Nanobody variants against GlnR

The target is the bacterial HTH-type transcriptional regulator GlnR.

Target sequence: MSLSKITAHMVKIDPDMPLYSIGVVEDILGIPQRILRTYEEKGVIRPSRSDTNRRLYSQTDLSKIQYVHYLTHIKKVNLSGVKEIFDLLGKIPAEAREIILAESEQEIQALSEEKKKILHEGAEDIEKEILTK

Starting nanobody, numbered sequentially along the chain: DVQLVESGGGVVQPGGSLRLSCVASGYTISSRDMGWYRQAPGKEREKVAHINKYGDTLYADSAKGRFTISRDESKNTVYLQMNSLRPEDTAAYYCRALGSFLFFEYWGQGTLVTVSS

The predicted pose of the binder on its target:
Amino acid sequence: MSLSKITAHMVKIDPDMPLYSIGVVEDILGIPQRILRTYEEKGVIRPSRSDTNRRLYSQTDLSKIQYVHYLTHIKKVNLSGVKEIFDLLGKIPAEAREIILAESEQEIQALSEEKKKILHEGAEDIEKEILTK
Amino acid sequence: DVQLVESGGGVVQPGGSLRLSCVASGYTISSRDMGWYRQAPGKEREKVAHINKYGDTLYADSAKGRFTISRDESKNTVYLQMNSLRPEDTAAYYCRALGSFLFFEYWGQGTLVTVSS
Repeated sequence: MSLSKITAHMVKIDPDMPLYSIGVVEDILGIPQRILRTYEEKGVIRPSRSDTNRRLYSQTDLSKIQYVHYLTHIKKVNLSGVKEIFDLLGKIPAEAREIILAESEQEIQALSEEKKKILHEGAEDIEKEILTK
Repeated sequence: DVQLVESGGGVVQPGGSLRLSCVASGYTISSRDMGWYRQAPGKEREKVAHINKYGDTLYADSAKGRFTISRDESKNTVYLQMNSLRPEDTAAYYCRALGSFLFFEYWGQGTLVTVSS
């Protein structure tokens, strides 16, 4: 499933509706299911459950997961620290919160574009870039 | 700080029309998800209409074909055009904005719409 096709699909969906299985979330965000399960187990993300007890995520959940992963894997904040950051964000004025989050969103978007660029290049070029990083 | 201020409510006869406005301050509505909700006395608040950051719209079944959500980015305003109003549309109408990452939300204080015969 191409990243552009996934993005177009998400644009048409109610952001509050729990629609995405854990495998689809992994495909969209590039985050292993094991990590997604850990976010739920530690109480950072609480997805809905289907009638057959499968995890269902909303767009709102996906966005929160994206930010959590950015904090844990880019900013090297443990999950306890993530919870403290969420608590602090909820206590500051909304305008300041939106500025802080918009800056993080821009950084996350830039990383996503770089990943697309790497995948668009040949396999040998991708391996060379990975080895030098 | 972020404020959403609704206006345009009032009393109207069945079959009539109203246009609700939601003016945002401290918050730019461009490229943001916005919505209209309503709450009738004794009932739970329900989604009426939603416009995502790309301009795609969704409507509750009760609103389809009668209501239109739109935005004017130059005025930082979201509208709900309500046509063919019915007594069951009587409610307080609330504007909702979703912040960055779609998980913080902001609400207006509401505007009252009464549809009476």

All structures and binding outcomes here are computed, not measured.

1. F104H, in CDR3 of the starting nanobody, is predicted to be very harmful. In the template, the best design so far, F104 rests against target L89, R97 and L101, whereas the histidine variant cannot be placed reliably. A smaller, more polar ring probably suits this largely hydrophobic patch poorly. The starting design remains the template.

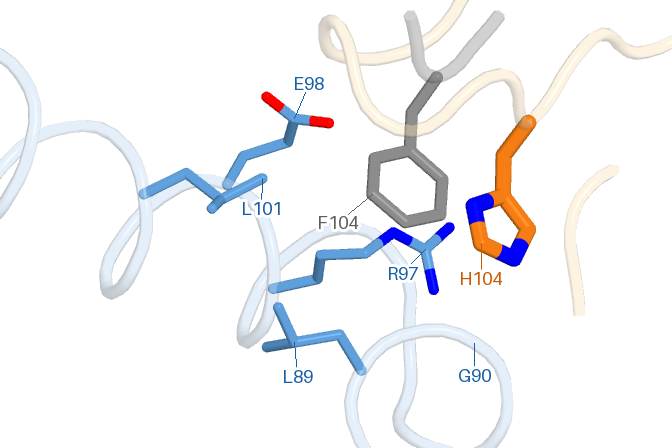
F104H beside target L89, R97 and L101, with the old side chain gray, the new one orange and target residues blue. Dashes in these pictures mark polar contacts in a single prediction; some don't hold up in repeat predictions, and the text doesn't count them.

2. Y54Q, in CDR2, leaves predicted binding essentially unchanged. Y54 touches target V11, while glutamine finds no lasting partner, and the hydrogen bond from binder N52 to the V11 backbone also disappears. These contacts appear to contribute little. The change is not kept.

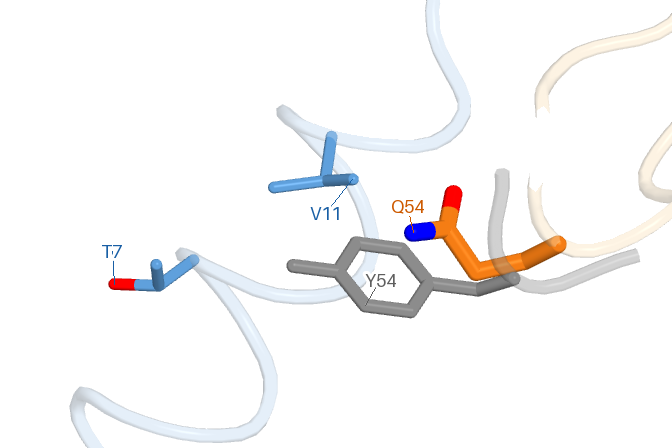
Y54Q with target T7 and V11.

3. L58Y in CDR2, with L98P and Y106K in CDR3, is predicted to impair binding severely. In the template, L58 lies against target D14, L98 grazes target P15, and Y106 contacts target A94 and E98 while hydrogen bonding to R97 and E98. No dependable complex emerges for the variant. Proline could distort CDR3, but the effects of the changes cannot be separated here, and all are dropped.

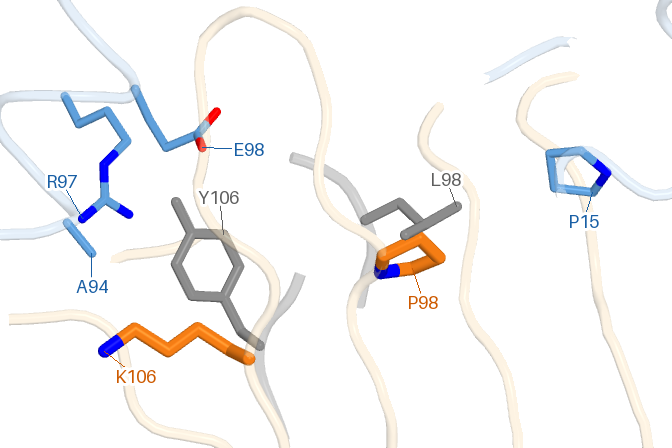
Y106K and L98P laid onto the template's pose, with target P15, A94, R97 and E98.

4. With N52D in CDR2 and L102E and F104V in CDR3, predicted binding is greatly reduced. Binder N52 and L102 hydrogen bond with target V11 and T60 respectively, and L102 also touches target Q59. The variant's placement is uncertain. Added negative charge near an acidic surface may be costly, as may a valine too short to fill the site of F104. The template stands.

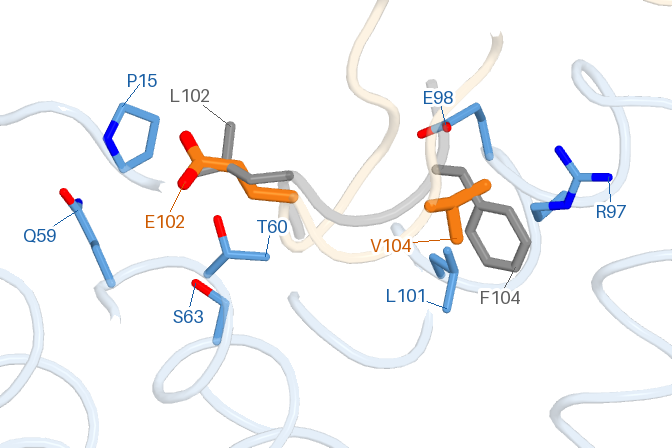
F104V and L102E with target Q59, T60, R97 and L101.

5. Combining L58Y, L98V and S100G is predicted to be highly damaging. Binder S100, in CDR3, touches target L101 and hydrogen bonds to target E98 through both backbone and side chain. The variant has no trustworthy bound position and is discarded. Glycine might loosen the loop, although L58Y, shared with variant 3, and the replacement of L98 are also suspects.

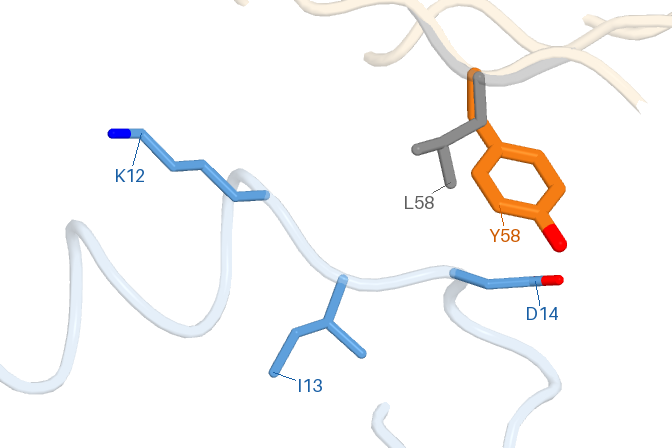
L58Y laid onto the template's pose, with target K12, I13 and D14.

6. Y54R is predicted to be harmless, with no real gain. Arginine lies against target V11 as tyrosine does, plausibly through its aliphatic stem. Since glutamine loses that contact and fares similarly, the position seems permissive. The template keeps Y54.

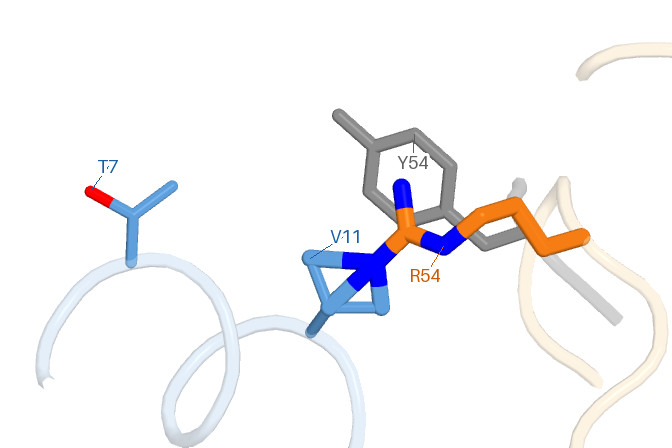
Y54R with target T7 and V11.

7. Y54D, R96V and F103M together are predicted to impair binding sharply. In the template's CDR3, R96 forms a salt bridge with target D16, and F103 sits against target K64, Y67 and F86. The variant cannot be positioned with confidence. Valine cannot make the salt bridge, which offers one explanation, but the other changes may contribute. None is retained.

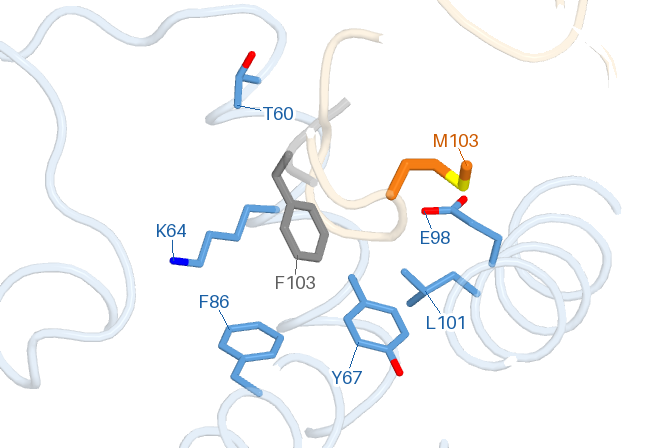
F103M laid onto the template's pose, with target K64, Y67 and F86.

8. R96T alone is predicted to be very damaging. Threonine has neither the reach nor the charge to replace arginine's salt bridge with target D16, and no reliable binding arrangement is found. This suggests that the charge pair anchors the interface, and that its loss could be enough to explain variant 7. R96 stays.

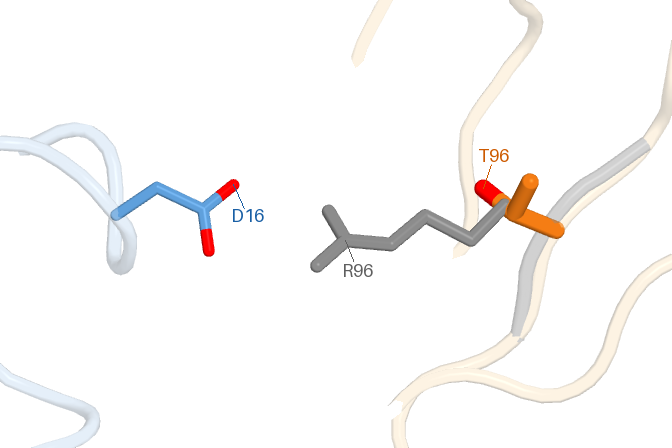
R96T laid onto the template's pose, with target D16.

9. Y106K on its own is predicted to be tolerated, with no advantage. Tyrosine's contacts with target A94, R97 and E98 vanish, lysine makes no stable replacements, and the nanobody shifts. Binder H50 gains contacts with target I13 and D14, including a hydrogen bond to the I13 backbone. Meanwhile binder D1 loses its hydrogen bonds to target A94 and E95, and binder K47 its salt bridge to target D16. The gains may offset the losses. Y106K alone therefore does not account for variant 3. The template is unchanged.

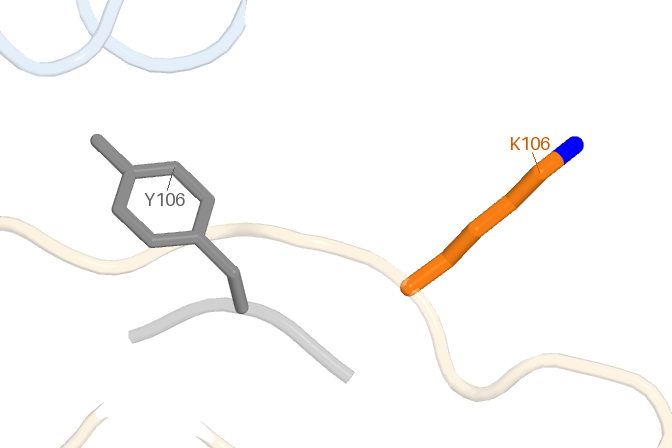
Y106K with the template laid onto the new pose, and no target residue near enough to draw.

10. Predicted binding is much reduced by R96H, F101A and F103Q, all in CDR3. Binder F101 normally nestles among target S63, Y67, L101, S104, E105 and I108, while the variant has no well-defined position. Alanine and glutamine remove hydrophobic bulk, and histidine is unlikely to preserve the salt bridge to target D16. Any of these could matter, and the set is dropped.

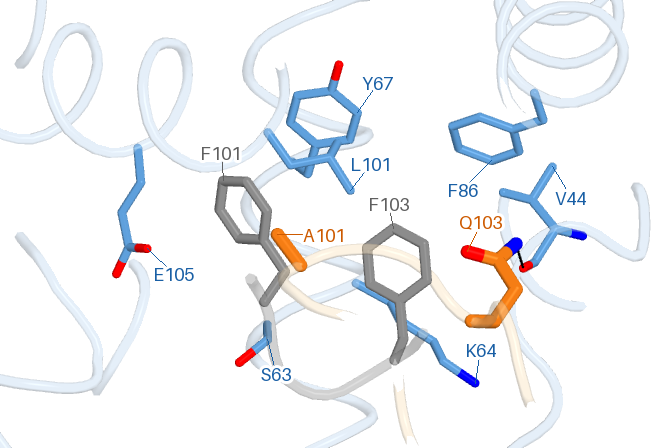
F101A and F103Q with target S63, K64, Y67, F86, L101 and E105.

11. S100A is predicted to improve binding. Alanine gives up serine's side-chain hydrogen bond to target E98 but keeps the backbone one, along with the contact with target L101. Binder V2 and Y27 gain contacts with target E95 and E98 respectively. The hydroxyl appears dispensable, and a methyl group may better suit the neighbouring leucine. This variant becomes the template.

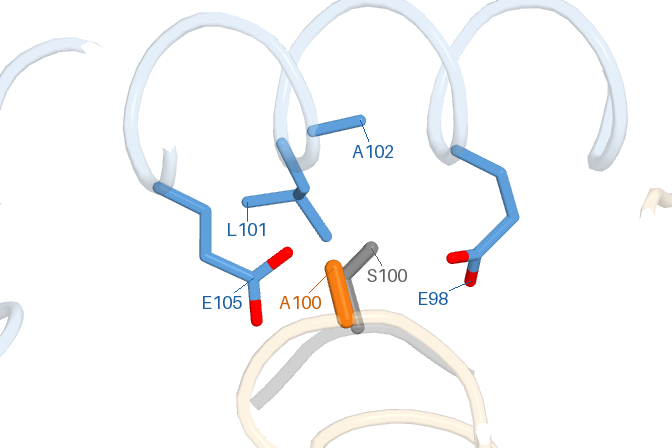
S100A with target E98, L101, A102 and E105.

12. G26A in CDR1, together with L102F and Y106N, is predicted to be very harmful. In the template, G26 just brushes target E95, L102 meets target Q59 and T60, and Y106 hydrogen bonds to target R97 and E98. The variant yields no credible complex, so the cause is unresolved, though a rigid ring may fit poorly at binder position 102. The changes are rejected.

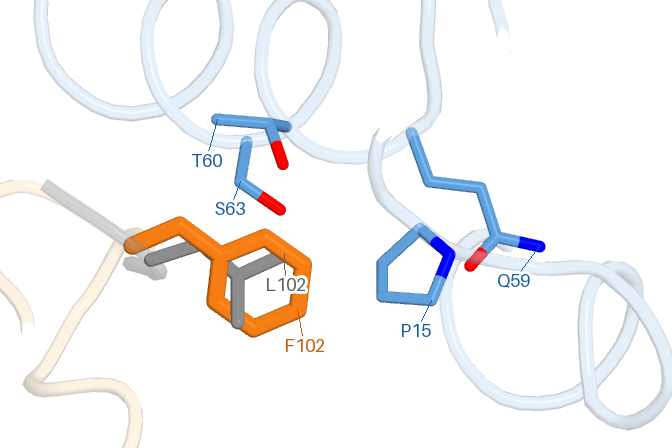
L102F with target P15, Q59, T60 and S63.

13. L102M is predicted to be highly advantageous. Leucine touches target Q59 and T60, and methionine keeps both while also reaching target P15 and S63. Its longer, flexible, unbranched side chain probably fits better between the target's loop and helix. The change joins S100A in the template.

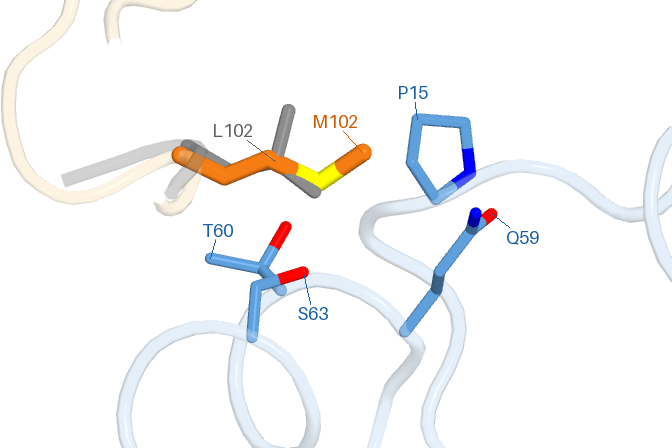
L102M with target P15, Q59, T60 and S63.

14. With F103R, predicted binding is greatly reduced. F103 lies against target K64 and F86 in the current template, and the arginine variant cannot be placed with any certainty. A positive charge is probably unwelcome in a hydrophobic site bordered by lysine. The change is discarded.

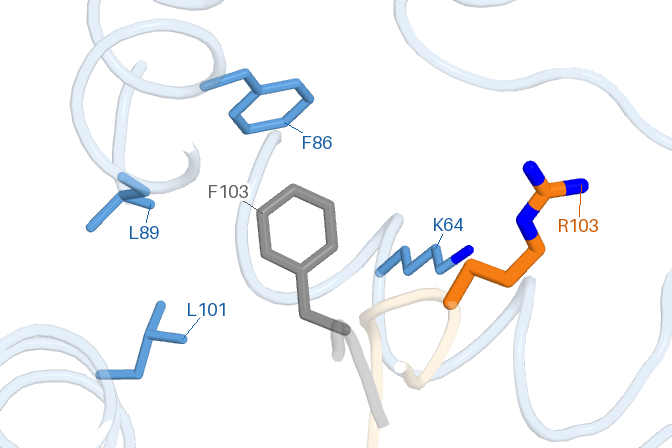
F103R laid onto the template's pose, with target K64, F86, L89 and L101.

15. S31G in CDR1, with F101L and F103I, is predicted to be helpful. Binder position 31 has no persistent target contact before or after. The binder's new L101 retains contact with target Y67, S104, E105 and I108, no longer rests on target S63 or L101, and forms backbone hydrogen bonds to S63 and E105. Binder I103 keeps target K64 and F86 and adds target Y67 and L101, while binder A100 now reaches target A102. Smaller aliphatic side chains may let the loop settle more snugly, but no single change can be credited. All three enter the template.

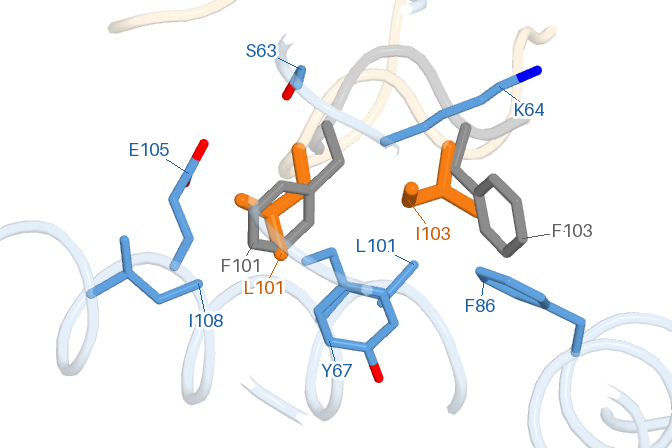
F101L and F103I with target S63, K64, Y67, F86, L101, E105 and I108.

16. G26D leaves predicted binding about the same. Glycine only skims target E95, whereas aspartate makes fuller contact but brings like charges close. The effects may cancel, or both may be small. The template keeps glycine.

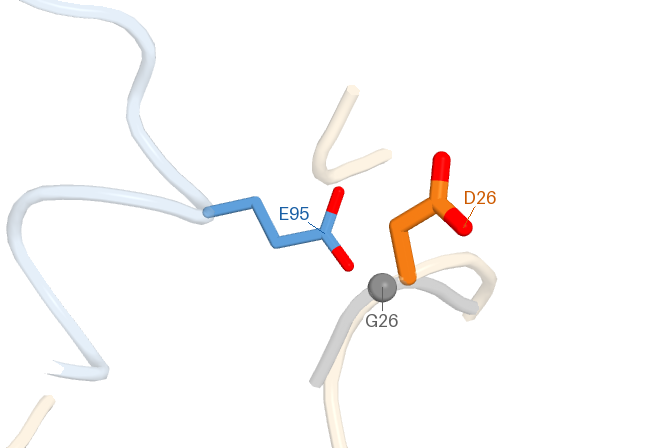
G26D with target E95.

17. G26Q is predicted to be tolerated, without benefit. Glutamine also makes fuller contact with target E95 than glycine does, this time with no charge repulsion. The similar outcomes suggest that contact here counts for little. The change is not carried forward.

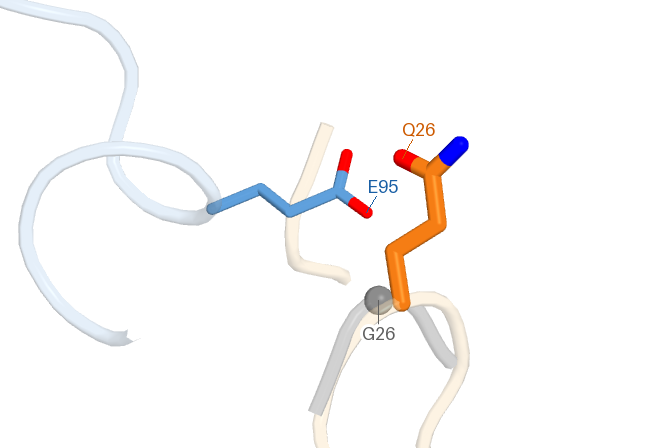
G26Q with target E95.

The best design overall is variant 15, which carries S31G, S100A, F101L, L102M and F103I. Its predicted binding is greatly improved over the start, and its interface is modelled with confidence.

Final sequence: DVQLVESGGGVVQPGGSLRLSCVASGYTISGRDMGWYRQAPGKEREKVAHINKYGDTLYADSAKGRFTISRDESKNTVYLQMNSLRPEDTAAYYCRALGALMIFEYWGQGTLVTVSS

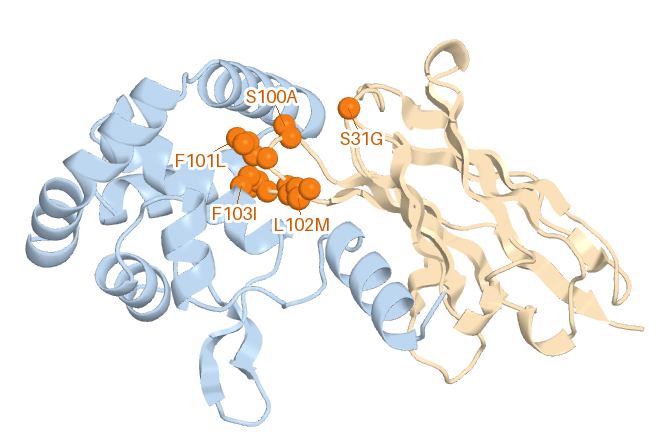
The whole final complex, with the target pale blue, the binder pale orange and side chains that differ from the start as orange spheres.

The predictions favor a hydrophobic CDR3 stretch, binder positions 100 to 104, laid against the GlnR helices. Position 100 does well with a small alanine whose backbone still bonds to target E98. Methionine at 102, reaching target P15, Q59, T60 and S63, gives the largest predicted gain from a single change. Leucine at 101 and isoleucine at 103 suit the surface around target Y67, though they are assessed only together and alongside S31G. Phenylalanine is favored at 104, against target L89, R97 and L101. Beside this stretch, the predictions favor keeping binder R96 paired with target D16.

Binder positions 26, 54 and 106 accept the single changes tried without predicted gain, although Y106K shifts the pose. The clearest things to avoid are a short neutral residue at 96, a positive charge at 103 and a polar ring at 104. Changes at binder positions 52, 58 and 98, glycine at 100, alanine at 101, and glutamate or phenylalanine at 102 appear only in combinations predicted to be damaging, so they call for caution while their individual effects remain unknown.